How does a small helical binder cover a patch of aromatic and aliphatic side chains while also accommodating the charged residues among them? That is the problem posed by this site on FlhC, a transcriptional activator from Pseudomonas. All structures and binding effects in this ranked series of variants are computed, and experiments might show otherwise.

Target sequence: MTDNKGDNSNTTHYQSMAAGRKLTLARTMLMRKFVTRFIELETSLSKKTLRKIRDELGLPLEDRKGKLQKGVQTIIKNSTERKNAAFFILPYAALNGKKCGEFDVYDVIDAYDIYLASINWHYNQSEKLPRILTINEAYSLALAYIAREVSLEVCPDCGTPFVVFYNTSVTSSSCPNDIARKRLHDTVMDERTPVWLKMKKGPVYAPALDVSPRM

Starting minibinder sequence: MPSMEEMARFIAELLAQTYVRIARERVAELGSDAEIRPSDFPVWDAFEPLVLVLRGEPPLGRVQR

In silico complex, binder last:
């Protein structure tokens, strides 16, 4: 047990560690191609400081349009994208859940890595890759999820998770696969509904370490 | 095309790997000698928060430190 609990920790030491963590976060967000505005919000570092760090990292100048999407409906435009957004929201919500809905950019970063891997795996044998969310779009989507402007729903018929928006005059909860089948779930799909929504006591079939962690 | 069960398993495996990495980073940050092993975060424990999210329940009250 290494601890400093008997000591009032040096304020200078604490401040040095906090500043170091902000610099580490800034480097991470710059490498991940977050827009400068989001990095300012998360790190409280100035644009001047962030430009200096970008130069030290050897990153190209940010010359994309700085205009962000107006809202999540401009980010997610069709039924396929509503399904694919669930590959981000699921891990984000699972990672963030113990934070009482407090936004954490590290959960965005970690969920985005899971999202990219899951999309690549899911579409591995497709000839057409879907539109991939950018990290900045994922950041905005996570904020919207925390603010309850979007939610995750699961189709009772096919079990597919998908994103639902609440900023329209019509609340859409339609399954992106088949709207006409909502009324058949009790008679046709009950016995075939995927059961992973029911928690099982884990049989020890989960392949612990079958996939090398970290690769 | 993978089934929904295969998708959930894939996501849970990545979550478990993420938990291992987060724990190792936390241990290193604290200067602890603790050794974090992948078995400390079994894949089936990653299913539970995923299932709670899918049910619309935050995994807030089930998390144990």
């Amino acid at each position: 047990m290494t601890d400093n609990k008997g000591d009032n920790s040096n304020t200078t030491h604490y401040q040095s560690m906090a500043a170091g963590r902000k610099l580490t976060l800034a480097r991470t967000m710059l490498m991940r191609k977050f827009v400068t505005r989001f990095i300012e919000l998360e790190t409280s570092l100035s644009k001047k400081t962030l430009r200096k760090i970008r130069d030290e990292l050897g990153l190209p100048l940010e010359d994309r349009k700085g205009k962000l999407q107006k809202g999540v409906q401009t980010i997610i435009k069709n039924s396929t994208e509503r399904k694919n957004a669930a590959f981000f929201i699921l891990p984000y919500a699972a990672l963030n859940g113990k934070k009482c809905g407090e936004f954490d950019v590290y959960d965005v970063i970690d969920a985005y890595d899971i999202y990219l891997a899951s999309i690549n795996w899911h579409y591995n044998q497709s000839e057409k890759l879907p539109r991939i969310l950018t990290i900045n779009e994922a950041y905005s989507l996570a904020l919207a999820y925390i603010a309850r402007e979007v939610s995750l729903e699961v189709c009772p018929d096919c079990g597919t998770p998908f994103v639902v928006f609440y900023n329209t005059s019509v609340t859409s909860s339609s399954c992106p696969n088949d709207i006409a089948r909502k009324r058949l779930h009790d008679t046709v799909m009950d016995e075939r509904t995927p059961v992973w929504l029911k928690m099982k006591k884990g049989p020890v079939y989960a392949p612990a370490l079958d996939v090398s962690p970290r690769m | 095309m993978p089934s929904m069960e295969e998708m959930a398993r894939f996501i849970a495996e990545l979550l478990a790997q993420t938990y291992v990495r987060i724990a190792r980073e936390r241990v290193a940050e604290l200067g602890s000698d603790a050794e974090i092993r992948p078995s400390d975060f079994p894949v089936w424990d990653a299913f539970e928060p995923l299932v709670l999210v899918l049910r619309g329940e935050p995994p807030l009250g089930r998390v144990q430190r």

The 65-residue binder meets the target mainly through two helices. Each trial makes one edit to the reference, meaning the best design so far.

## Trial 1: Position 8

What does Ala8Val do in the binder's first helix?

It is predicted to stabilize the complex and becomes the reference. Valine, like alanine, only grazes target Trp196, but the binder shifts, gaining contacts such as its Ile11 against target Phe87 and losing others. The benefit may come from this repositioning.

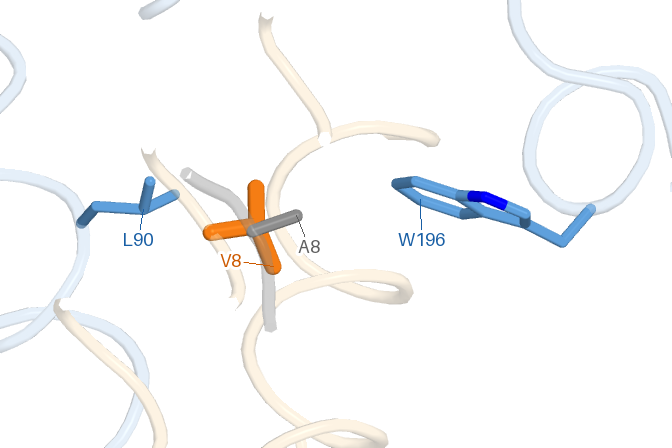
Ala8Val, with the old side chain gray, the new one orange, and target Leu90 and Trp196 blue. Dashes in these pictures mark polar contacts in a single prediction; the discussion ignores those that don't recur across predictions.

## Trial 2: Position 44

How does Trp44Phe, in the second helix, fare?

Strong destabilization is predicted. Tryptophan brushes target Ala206 and Arg214, whereas phenylalanine finds no lasting partner. The binder moves, and its Phe47 and Leu54 leave target Trp196 and Pro161, respectively. The larger ring may help position this helix despite its light contact.

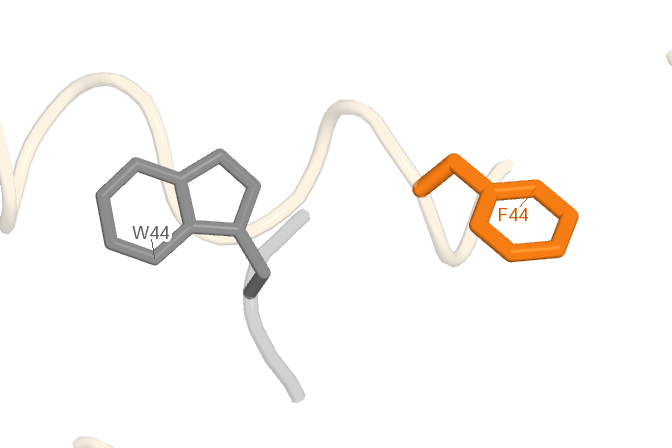
Trp44Phe, with the old binder overlaid on the new pose and no target residue near enough to draw.

## Trial 3: Position 4

What follows from Met4Val, early in the first helix?

Predicted stability is about the same, so methionine stays. Valine keeps the packing against target Gly159, Pro161 and Leu197 but gives up Pro194, which binder Glu5 picks up. A shorter nonpolar side chain apparently suffices.

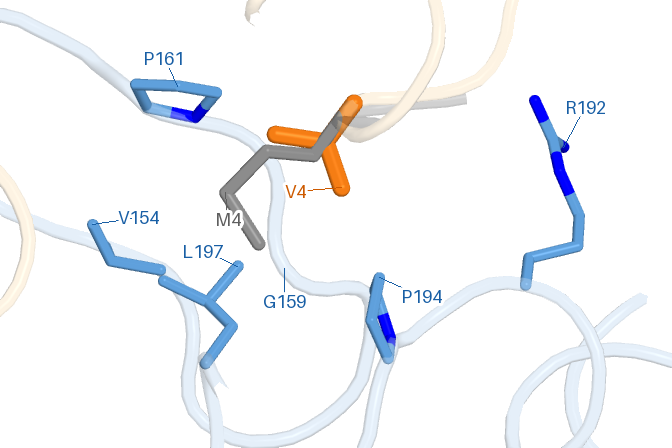
Met4Val beside target Val154, Gly159, Pro161, Arg192, Pro194 and Leu197.

## Trial 4: Position 14

Does Leu14Ile, a swap of isomers in the first helix, matter?

It is predicted to destabilize the complex greatly. Both residues pack against target Ile114, but the pose changes, and binder Phe47 and Val51 lose target Trp196 despite gains elsewhere. Isoleucine branches closer to the backbone, which may alter how the helix sits.

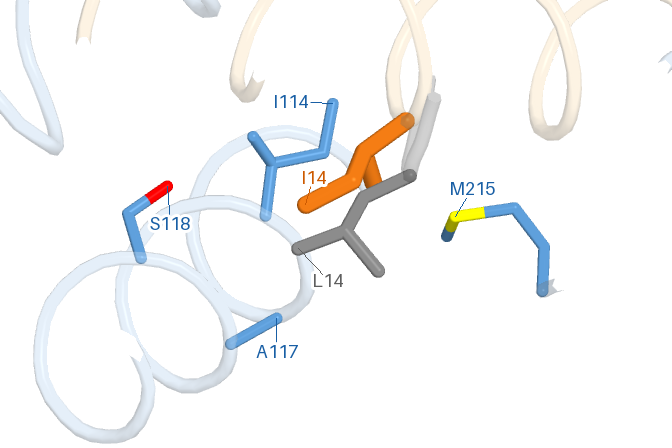
Leu14Ile with target Ile114, Ala117, Ser118 and Met215.

## Trial 5: Position 56

What is the effect of Gly56Tyr, just past the second helix?

The edit is predicted to destabilize the complex. Neither residue holds onto the target, yet the binder moves, separating its Ile11 from target Phe87 and its Leu15 from target Ile114. Glycine may allow a backbone turn that tyrosine disfavors.

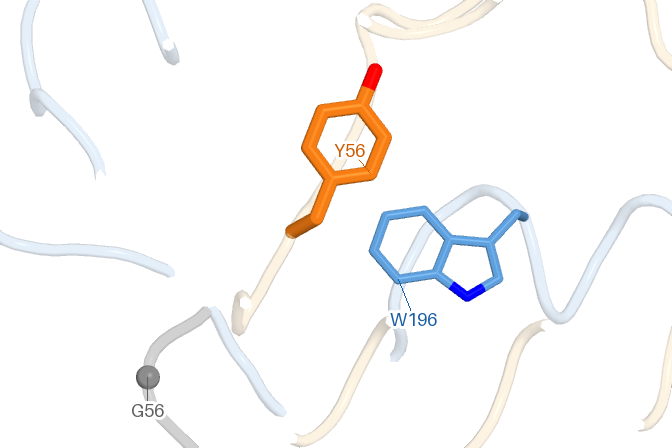
Gly56Tyr near target Trp196, with the old binder overlaid on the new pose.

## Trial 6: Position 9

How does the complex respond to Arg9Lys in the first helix?

Its predicted stability hardly changes, and the reference stands. Neither side chain engages the target consistently, and the positive charge is preserved.

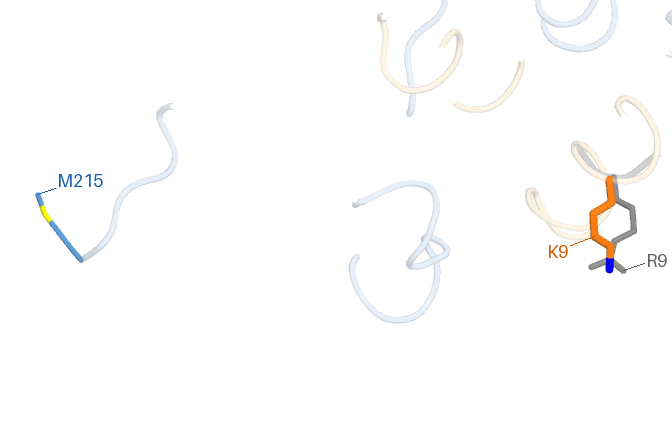
Arg9Lys with target Met215.

## Trial 7: Position 4

What happens when Met4Gln puts an amide in the first helix?

The complex is predicted to be sharply destabilized. Glutamine retains target Gly159 but loses Pro161, Pro194 and Leu197, and in the shifted pose binder Arg55 loses its hydrogen bond to the backbone of target Trp196. Since valine is tolerated, the likely problem is a polar group in nonpolar surroundings.

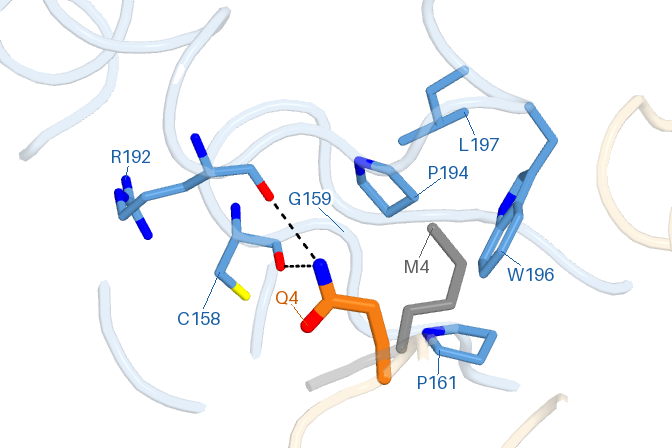
Met4Gln among target residues including Gly159, Pro161, Pro194, Trp196 and Leu197.

## Trial 8: Position 53

What does Val53Trp do in the second helix?

It is predicted to destabilize the complex severely. Valine rests against target Leu90 and Ala93, while tryptophan makes no persistent contact and the binder resettles. The space probably cannot hold so large a ring.

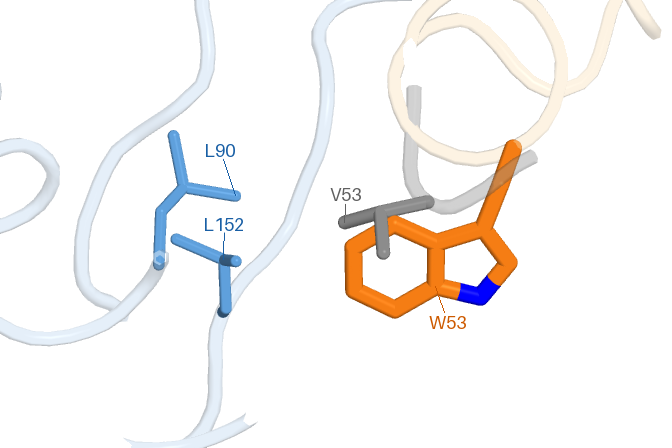
Val53Trp with target Leu90 and Leu152, the old binder superimposed on the new pose.

## Trial 9: Position 10

Does the hydroxyl added by Phe10Tyr in the first helix make a difference?

The prediction is essentially unchanged, and phenylalanine stays. Tyrosine loses target Ala117 but still lies against Ser118 and Trp121, suggesting that the shared aromatic ring does the work.

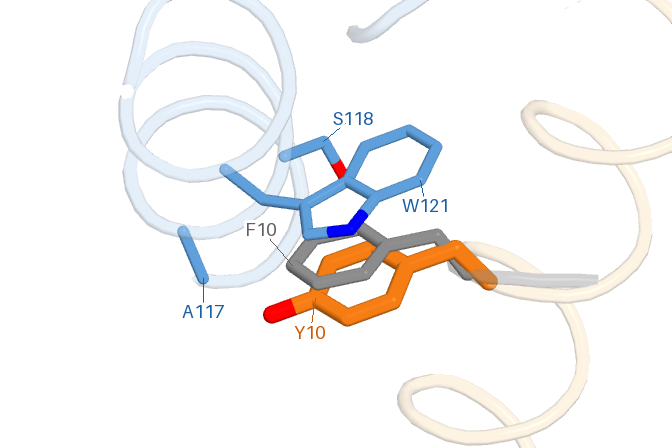
Phe10Tyr beside target Ala117, Ser118 and Trp121.

## Trial 10: Position 30

What comes of Leu30Met, late in the first helix?

It is predicted to be neutral and is not kept. Neither residue has a regular partner on the target. Binder Trp44 gains packing against target Tyr205, with no evident benefit.

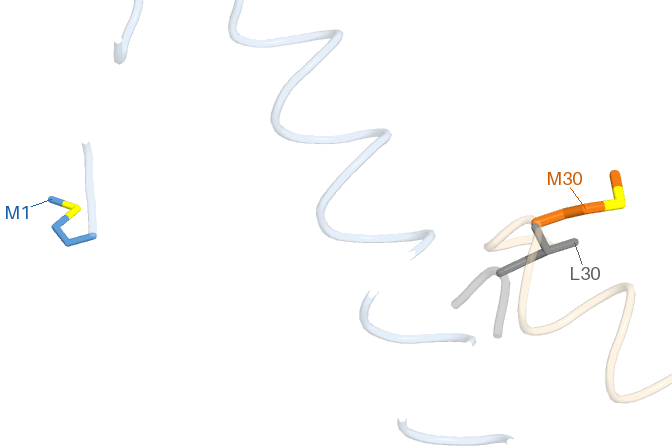
Leu30Met with target Met1.

## Trial 11: Position 53

How does Val53Asp, which adds a charge to the second helix, turn out?

A large destabilization is predicted. The packing against target Leu90 and Ala93 disappears, and as the binder shifts its Leu54 also leaves target Leu90. Burying a carboxylate there is probably costly. Together with tryptophan, this points to a spot suited to a compact, nonpolar residue.

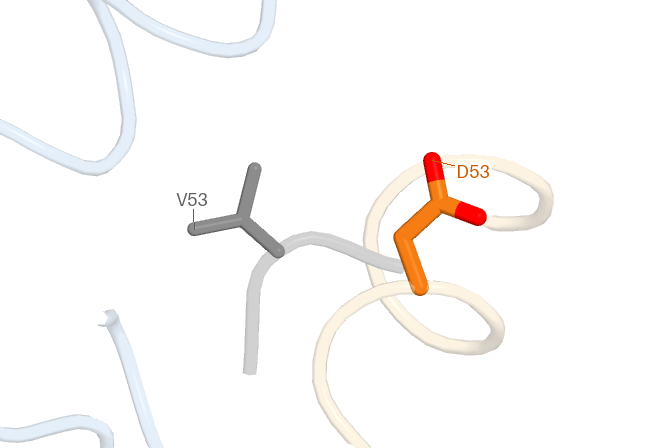
Val53Asp, with the old binder superimposed on the new pose and no target residue within drawing range.

## Trial 12: Position 4

What does Met4Pro do near the start of the first helix?

It is predicted to stabilize the complex and joins Ala8Val in the reference. Proline touches target Gly159 and Thr160, giving up Pro161, Pro194 and Leu197. The pose adjusts: binder Leu14 gains target Ala117, and binder Val51 trades target Trp196 for Leu197.

Glutamine loses the same partners as proline, so those losses alone cannot explain its outcome. Proline is nonpolar and often suits a helix's first turn, which may account for the difference.

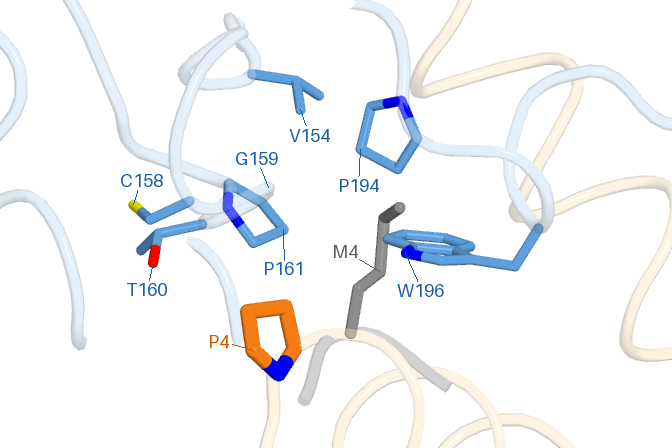
Met4Pro among target residues including Gly159, Thr160, Pro161 and Pro194.

## Trial 13: Position 34

What about Ala34Asn, in the loop between the helices?

The complex is predicted to be about as stable as before, so alanine remains. Neither residue settles against the target, which probably leaves the amide little to influence.

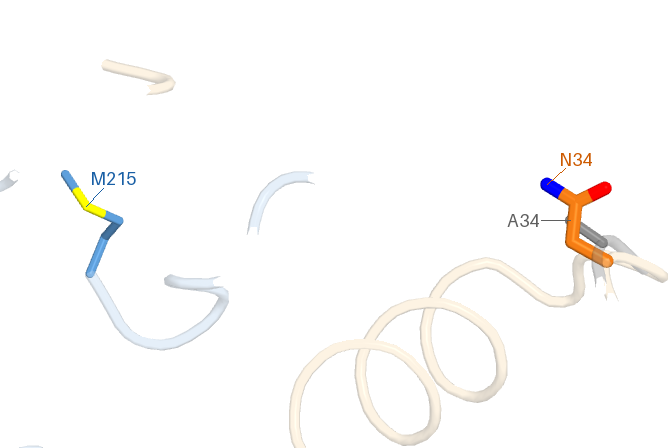
Ala34Asn with target Met215.

## Trial 14: Position 62

How does Arg62His, in the binder's tail, compare with the reference?

Predicted stability is comparable, and the edit is set aside. Arginine has no stable contact, and histidine only skims target Lys98, apparently too lightly to matter.

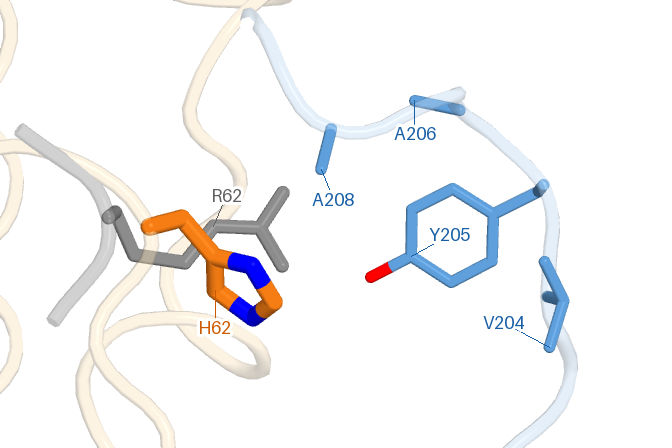
Arg62His with target Val204, Tyr205, Ala206 and Ala208.

## Trial 15: Position 47

What results from Phe47Tyr in the second helix?

It is predicted neither to stabilize nor to destabilize the complex appreciably, and phenylalanine stays. The binder shifts, and a glancing contact with target Trp196 gives way to packing against Pro207, seemingly an even trade.

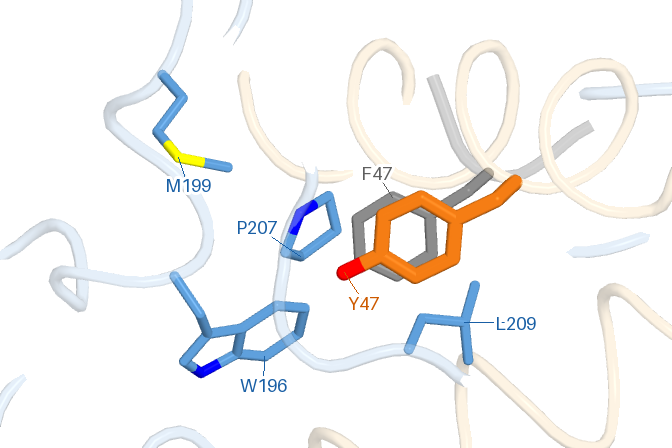
Phe47Tyr with target Trp196, Met199, Pro207 and Leu209.

## Trial 16: Position 2

Does Pro2His, just before the first helix, change anything?

Little changes in predicted stability, so the reference holds. Histidine keeps proline's packing against target Trp121 and His122, and the position adds hydrogen bonds to both, while binder Leu14 loses target Ala117. The new bonds may merely replace bonds to water.

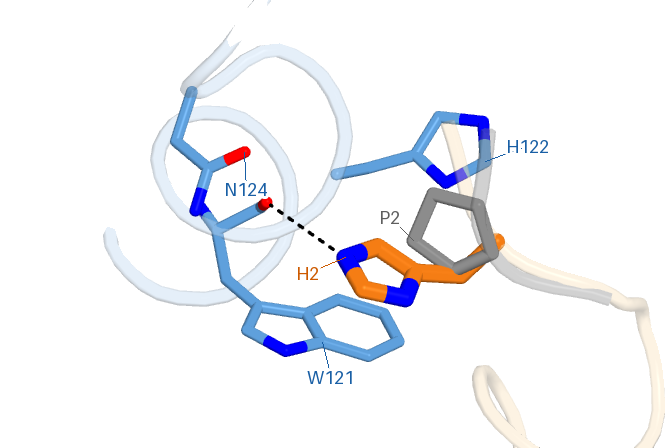
Pro2His beside target Trp121, His122 and Asn124.

## Trial 17: Position 22

What is the effect of Ile22Lys in the first helix?

It is predicted to destabilize the complex strongly. Isoleucine lightly touches target Leu95 and Asp110, whereas lysine forms a salt bridge with that aspartate. The binder shifts, however, and its Arg55 loses a hydrogen bond to the backbone of target Leu197, while its Leu14 and Pro59 lose packing. The bridge probably cannot repay this disturbance.

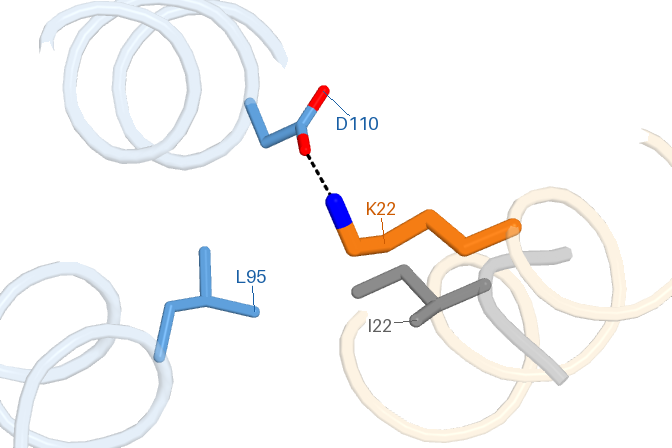
Ile22Lys beside target Leu95 and Asp110.

## What the target wants

The best design carries Met4Pro/Ala8Val and is predicted to form a far more stable complex than the start, with a confidently modelled interface.

Final sequence: MPSPEEMVRFIAELLAQTYVRIARERVAELGSDAEIRPSDFPVWDAFEPLVLVLRGEPPLGRVQR

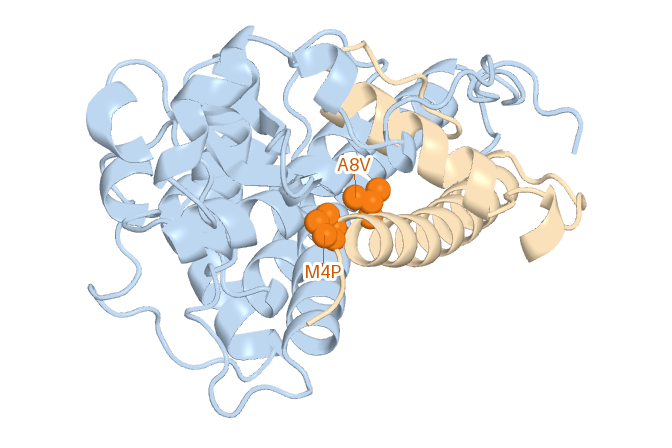
The final complex, with the target pale blue, the binder pale orange, and side chains that differ from the start as orange spheres.

The predictions favor a largely nonpolar face spanning both helices. On the first, binder Met7 and Ile11 cover target Phe87, an aromatic ring at binder position 10 meets target Trp121, and binder Leu14 and Leu15 lie against target Ile114. On the second, binder Leu50, Val53 and Leu54 gather around target Leu90. Polar links complete the interface: binder Arg21 and Arg65 pair with target Asp110, and binder Arg55 hydrogen-bonds to the backbone of target Leu197.

Among the binder variants tried, the predictions prefer proline at position 4, valine at 8 and 53, leucine at 14, isoleucine at 22, tryptophan at 44 and glycine at 56. They disfavor glutamine at 4, isoleucine at 14, phenylalanine at 44, bulk or negative charge at 53, tyrosine at 56, and lysine at 22, even though it makes a salt bridge.